# Nanobody replacements against a Flavobacteriaceae peptidase A2 domain

The nanobody covers a patch on a peptidase A2 domain-containing protein from Flavobacteriaceae, formed by two loops and a short helix. Aromatic and aliphatic side chains fill the middle, with lysines and glutamates around the rim.

Target sequence: MENKYNLGITYKGKIIPNGIPYLKVKIEGIKIPKELKFYENGIDAILDTGAVNSHFAPSFAKLIGVKPIRKEFGNYIVSGGVSENNVYNVDFNINGINNNFKEEFKELPYEFIFPIIFGNEFLIKCKSLNIDFTNKVYTLEL

Starting nanobody (VHH): QVQLVESGGGLVQAGGSLRLSCAASGSISGNFFLGWYRQAPGKQRELVAAIIGPDKLNYADSVKGRFTLSRDNAKNTVYLQMNSLKPEDTAVYYCNVIRRGNYWGQGTQVTVSS

Computed backbone of the complex, before any changes:
């Protein structure tokens, strides 16, 4: 029995030039610092089927000042070993989707140029993800 | 873990130019936030310019059009090109990299004489 969103919502979005689906997120209960003013109306996020967990980039997490709920060990091949990483639980909205989300995000043990990664923990709660590389769009069924 | 060394500061006449460099001891290519701050005597440290993610540049209003931020990932170096310098740009300039920790260089003095 999978825990599904089951919203009956079809979201259509665009992929960036290297084929990665992206969307805009607003996190509840934070104030976007002036250093990140470009994100006042939506924080860049990517959908990554290669990630198990959803993640925050470490510098992004530090800049927005969210409090972690716990730390977890992770074994990351890219970073070459075990690290202890903050875990956050945040309420958020996705621009263009009428739903209030609450999900856990794990801090990456290495820096990353996108602030938010939605991994399979998020994606498996959706019905489907279809990527059209010719038209450079994707469809997410929630 | 990450050491930052600023260079390129100095004394310059108003209207002149300087290029600041920030050499990092490790890779900066994947970094979400790379910034330059400055602090004038008796003032709080303020953001001058930042590279955010792959392609977003954020400049303080007071420096827009005069300063240009760039990076050379092969050299792990961030540059701040400062043109049309004014006496009010006089400050210690600091390179800032935020990761799991918050890393600052020691600063480089820029003095603009009238």
């Amino acid at each position: 029995m999978e825990n599904k969103y089951n919203l009956g919502i079809t979201y259509k979005g665009k992929i960036i030039p290297n084929g990665i689906p992206y969307l805009k997120v607003k996190i509840e209960g934070i104030k976007i610092p002036k250093e990140l003013k470009f994100y006042e109306n939506g924080i860049d996020a990517i959908l990554d089927t290669g990630a198990v967990n959803s993640h925050f980039a470490p510098s992004f997490a530090k800049l927005i000042g969210v409090k972690p709920i716990r730390k977890e060990f992770g074994n990351y091949i890219v970073s070459g070993g075990v690290s202890e990483n903050n875990v956050y639980n945040v309420d958020f909205n996705i621009n263009g989707i009428n739903n209030n989300f609450k999900e856990e995000f794990k801090e990456l043990p290495y820096e990353f140029i996108f602030p938010i990664i939605f991994g399979n923990e998020f994606l498996i709660k959706c019905k489907s993800l279809n990527i059209d590389f010719t038209n450079k769009v994707y469809t997410l069924e929630l | 873990q990450v050491q930052l060394v600023e260079s390129g500061g100095g004394l310059v006449q108003a209207g002149g130019s300087l290029r600041l460099s920030c050499a990092a001891s490790g890779s900066i290519s994947g970094n979400f936030f790379l910034g330059w701050y400055r602090q004038a005597p008796g003032k709080q440290r303020e953001l001058v310019a930042a590279i955010i993610g792959p392609d977003k540049l954020n400049y303080a209003d007071s420096v827009k059009g005069r300063f240009t931020l760039s990076r050379d990932n092969a050299k792990n170096t961030v540059y701040l090109q400062m043109n049309s310098l004014k006496p009010e740009d006089t400050a210690v300039y600091y390179c800032n990299v935020i990761r799991r920790g918050n890393y600052w260089g020691q600063g480089t003095q820029v003095t603009v004489s009238s």

All structures here are computed, and every effect on binding is a judgement drawn from a model's rating of the interface, not a measurement. Numbering runs sequentially along each chain, without an antibody scheme.

The target's loops span K34 to Y39 and E111 to P115, and its helix presents S59, F60, K62 and L63. The binder's CDR1 reaches all three, CDR2 meets the loops, and CDR3 lies against the helix. Each mutant is built on and compared with the baseline, the best design so far.

## G30K+G53R+G101N

Three binder glycines gain side chains. G30 in CDR1 hydrogen-bonds backbone to backbone with target F112 and I113, G53 in CDR2 grazes target I113, and G101 in CDR3 grazes target K62.

When it comes to this mutant, predicted binding gets far worse. It has no reliable placement on the target. Crowding by arginine at 53 is one possible cause.

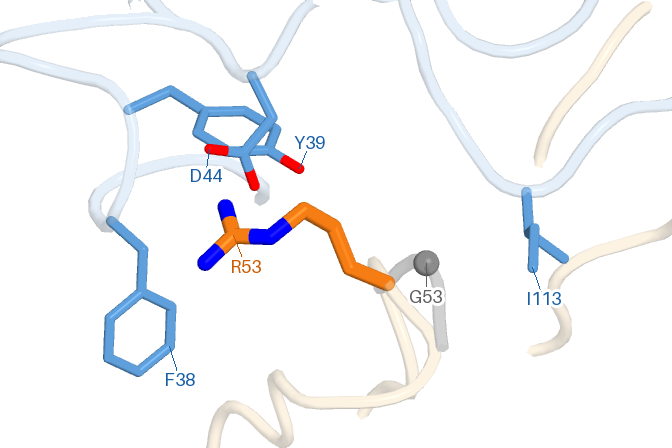
G53R overlaid on the baseline pose near target F38, Y39, D44 and I113, with the old residue gray, the new one orange and the target blue. In every panel, a dashed line is a polar contact in that particular model; the discussion ignores those that don't recur across predictions.

## P54V+N58Y

In CDR2, P54 rests against target I113. N58 hydrogen-bonds to target K37 and the backbone of K34 and E35, and lies against K37 and F38.

Predicted engagement of the target wanes sharply, and the pose becomes uncertain. Tyrosine cannot reproduce the amide's hydrogen bonds, which may matter in this setting, but neither replacement is isolated.

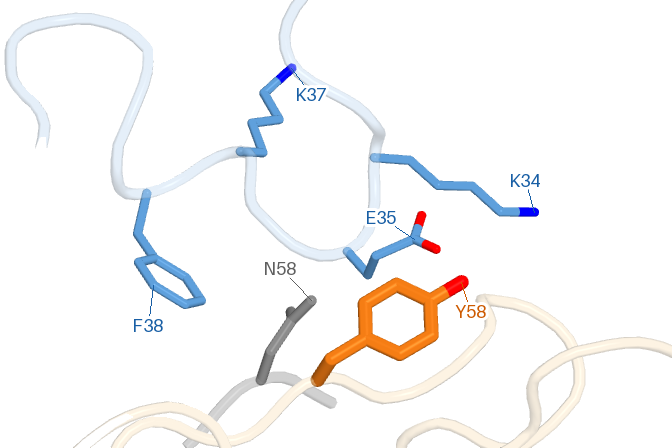
N58Y beside target K34, E35, K37 and F38.

## G30N+N31Y+N58Y

The same replacement of the hydrogen-bonding N58 joins two in CDR1, where G30 pairs with the target backbone and N31 touches target E111.

Once these are made, the modelled interaction is badly undermined. No dependable pose emerges. N58Y is shared with the previous mutant, suggesting that it suits the starting design poorly.

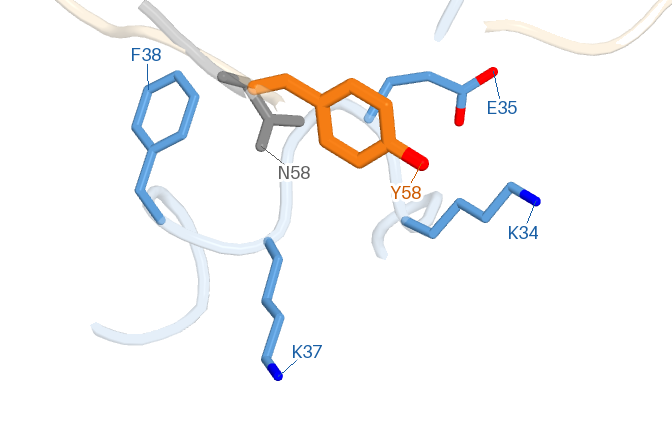
N58Y with target K34, E35, K37 and F38.

## F32V+G53L+N58I

Binder F32 sits among target L36, Y39, S59, F60, L63 and P115. It is replaced along with G53, near target I113, and N58, on the K34 loop.

In this variant, the binder's predicted hold is far weaker, with no settled pose. Valine probably underfills the hydrophobic site around F32, while leucine adds bulk at 53 and isoleucine cannot make the side-chain hydrogen bonds at 58.

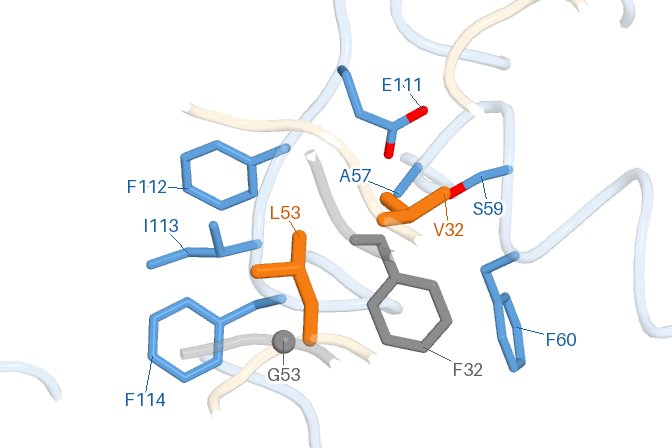
F32V and G53L overlaid on the baseline pose, with target A57, S59, F60 and E111 to F114.

## I52V+P54V

In CDR2, I52 leans on target L36 and Y39, and P54 on target I113.

With these replacements, the modelled complex seems about as tightly bound. Both valines keep their predecessors' partners, and framework Y37 and L47 add packing against target E35 and K34, respectively. Modest nonpolar side chains appear sufficient here. The baseline stays.

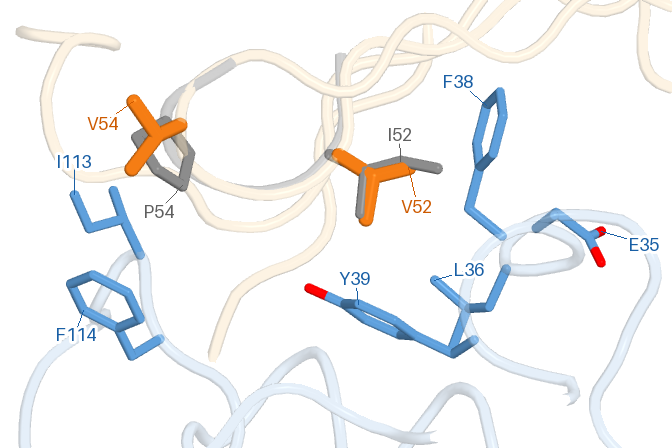
I52V and P54V beside target E35, L36, F38, Y39, I113 and F114.

## G53S+N58M+G101N

Binder G53 and G101 lightly touch target I113 and K62, respectively, while N58 hydrogen-bonds to the K34 loop.

For this combination, predicted binding gets far worse, and the binder cannot be placed with confidence. Methionine gives up the amide's bonds, and even serine may be awkward at 53, though the causes cannot be separated.

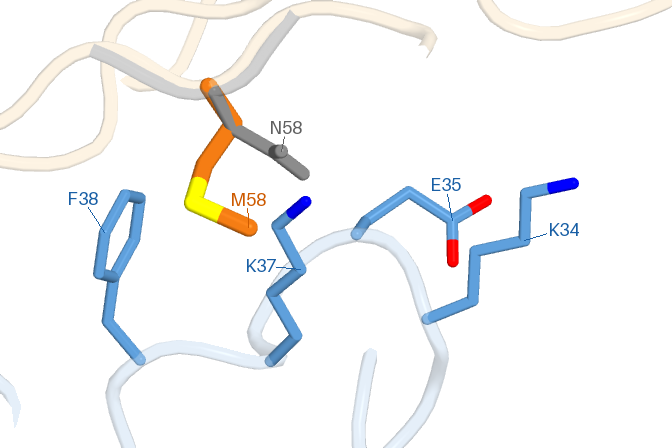
N58M overlaid on the baseline pose by target K34, E35, K37 and F38.

## G30N+I52V+I98P

Each CDR takes one replacement. G30 pairs with the backbone of target F112 and I113, I52 touches target L36 and Y39, and I98 lies on target S59, K62 and L63.

Predicted engagement intensifies, and all three replacements enter the baseline. N30 keeps the backbone pairing, V52 retains Y39, and P98 covers the same helix residues. Binder F32 gains a backbone hydrogen bond to target F112. Binder K56 loses both its salt bridge to target D44 and its like-charge approach to K24, and binder R100 leaves target P58. Proline may stiffen CDR3 in a useful shape, although no single replacement can take the credit.

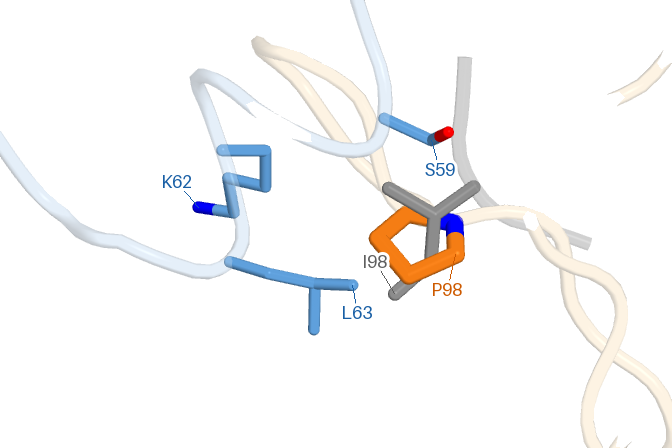
I98P against target S59, K62 and L63.

## N58Y+V97I+N102D

N58 still hydrogen-bonds to the target's K34 loop. In CDR3, V97 touches target E111, and N102 has no steady partner.

Once these are made, the predicted interaction is strengthened, and this mutant becomes the baseline. Y58 trades hydrogen bonds for packing against target K34, E35 and F38. I97 stays on E111, and D102 skims K62, a plausible charge match. Binder F33 gains target L36, while framework Y37 loses its hydrogen bond to E35. Since N58Y appears in two earlier setbacks, its value seems to depend on the rest of the binder.

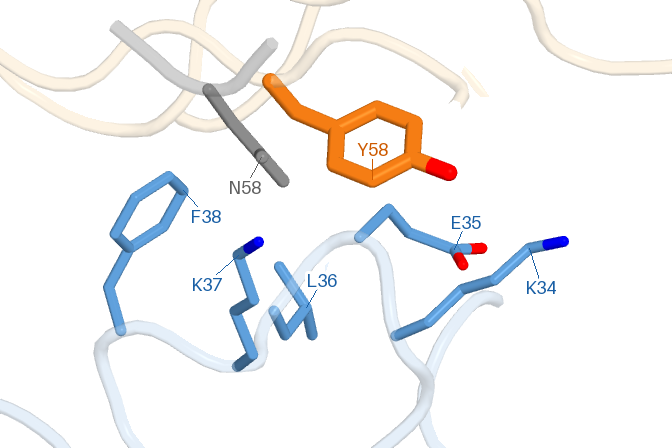
N58Y along target K34 to F38.

## N30S+F33L+G53A

N30 pairs with the backbone of target F112 and I113. Binder F33 contacts target E35, L36 and L63, and G53 brushes Y39 and I113.

In this variant, the modelled hold is much weaker, and no trustworthy pose remains. Leucine may span the gap between loop and helix less well than phenylalanine, or position 53 may not accept even a methyl group.

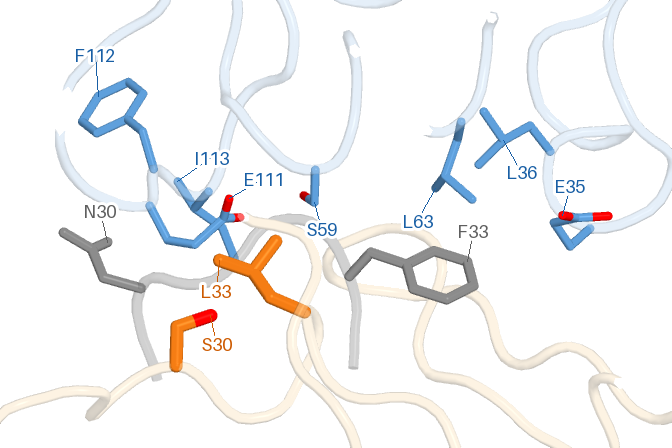
F33L and N30S overlaid on the baseline pose, with target E35, L36, S59, L63 and E111 to I113.

## G53Q+K56T+R99F

Binder G53 skims target Y39 and I113, K56 lies on target F38, and R99 only just reaches target K62.

With these replacements, the predicted complex seems far more loosely bound, and its geometry is unresolved. Threonine offers F38 a shorter chain to rest on. Every mutant with a side chain at 53 has also fared badly, hinting that the position needs glycine's small size or backbone freedom.

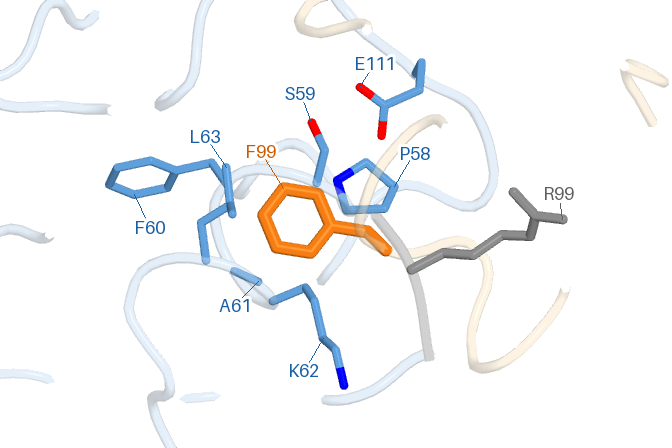
R99F overlaid on the baseline pose, near target P58 to L63 and E111.

## S29V+V52I+P98G

Binder S29 grazes target I113, V52 contacts target F38 and Y39, and P98 sits on the target helix.

Here predicted binding gets far worse. V29 still only grazes I113, and I52 shifts to E35, L36 and F38. G98 makes faint contact with S59 and K62 and lets go of L63. Binder F33 loses target E35 and L36, and F32 loses a backbone hydrogen bond to E111. Glycine likely removes both packing surface and rigidity from CDR3.

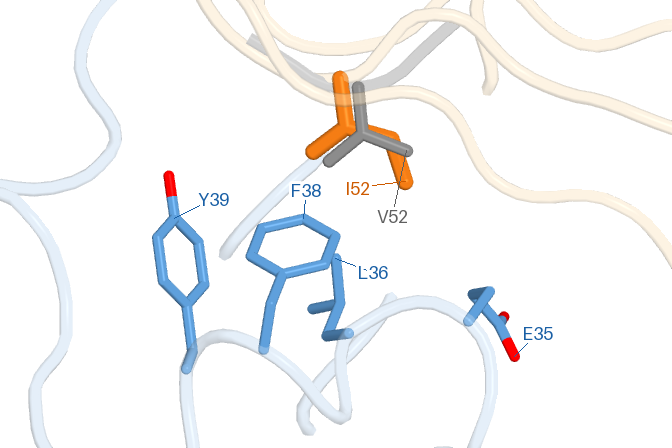
V52I among target E35, L36, F38 and Y39.

## Y58R+P98L

Binder Y58 covers target K34, E35 and F38, while P98 meets target S59, K62 and L63.

Expected engagement wanes steeply, leaving no credible pose. Arginine brings positive charge toward target K34 and K37, and leucine frees the backbone that proline constrained. Either could contribute.

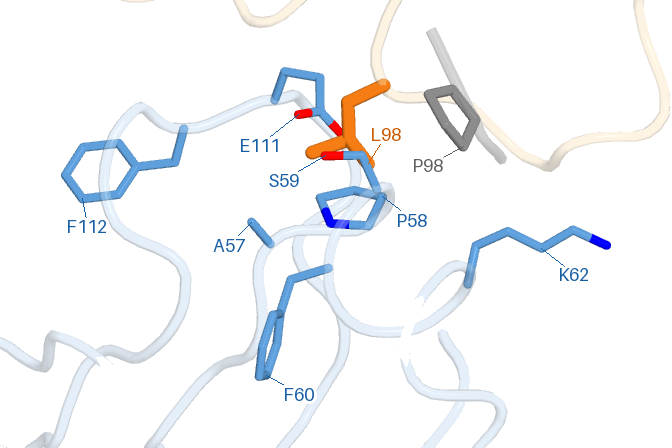
P98L overlaid on the baseline pose, with target A57 to F60, K62, E111 and F112.

## N31Y+R99K

Binder N31 touches target E111, and R99 has a glancing contact with target K62.

Once both are replaced, the predicted interaction is strengthened, and the pair joins the baseline. Y31 lies against E111, and K99 now brushes that glutamate instead of K62. Binder F32 gains target S59 but loses its backbone bond to E111. A broader ring at 31 and better-placed positive charge at 99 may both help. N31Y also appears in an earlier poor mutant, though alongside different replacements.

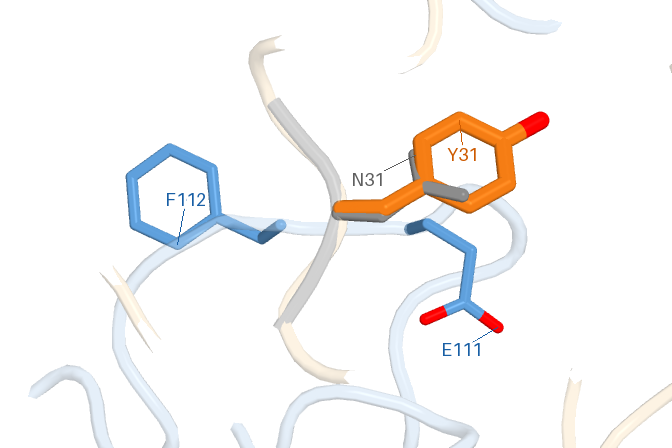
N31Y beside target E111 and F112.

## N30G+Y58N+P98A

N30, paired with target F112 and I113, and Y58, on the K34 loop, revert to their starting residues. P98, on the target helix, becomes alanine.

In this variant, the predicted hold is far weaker. N58 recovers its hydrogen bonds, as does framework Y37, and binder L47 and V52 pick up target K34 and L36, respectively. However, G30 bonds only to I113, A98 misses K62, binder F33 loses L36, and I97 leaves E111. The restored polar contacts apparently cannot offset the losses elsewhere.

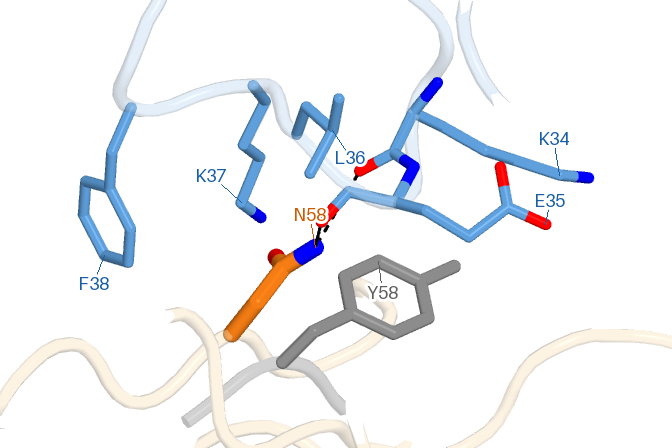
Y58N along target K34 to F38.

## F32I+F33Y

Binder F32 nestles among target L36, Y39, S59, F60, I113 and P115 and bonds to the backbone of F112. F33 contacts target E35, L36 and L63.

With this pair, the modelled complex seems far more loosely bound, with no convincing pose. Isoleucine probably fills the site less well than a flat ring, and tyrosine may push a hydroxyl into nonpolar surroundings.

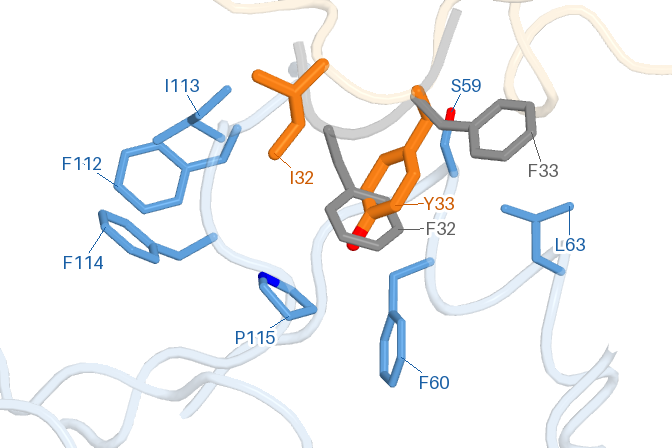
F32I and F33Y overlaid on the baseline pose, with target S59, F60, L63 and F112 to P115.

## The final design and what the target favors

The best design carries G30N+N31Y+I52V+N58Y+V97I+I98P+R99K+N102D. It is predicted to bind far better than the start, with a confidently modelled interface.

Final sequence: QVQLVESGGGLVQAGGSLRLSCAASGSISNYFFLGWYRQAPGKQRELVAAIVGPDKLYYADSVKGRFTLSRDNAKNTVYLQMNSLKPEDTAVYYCNIPKRGDYWGQGTQVTVSS

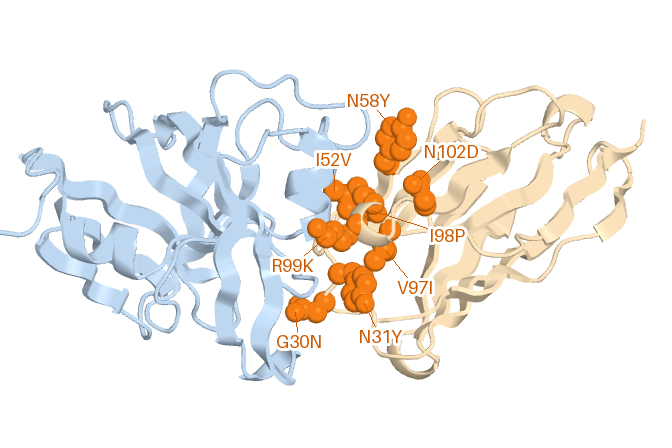
The final complex, with the target pale blue, the binder pale orange and side chains that differ from the start as orange spheres.

The predictions favor a hydrophobic center built on binder phenylalanines: F32 in the site lined by target L36, Y39, F60 and P115, and F33 bridging L36 and L63. Binder N30 and F32 add backbone pairing with the target's F112–I113 stretch. Proline at 98 suits the helix, modest nonpolar residues suffice at 52 and 54, and Y31 and I97 flank target E111. Tyrosine at 58 suits the K34 loop, but appears in improved designs only alongside the CDR3 changes.

The predictions argue against a side chain at 53, replacing either phenylalanine, and exchanging P98 for glycine, alanine or leucine. Because every mutant combines replacements, these preferences remain inferences. Overall, they favor close packing and backbone pairing over preserving every side-chain hydrogen bond or salt bridge.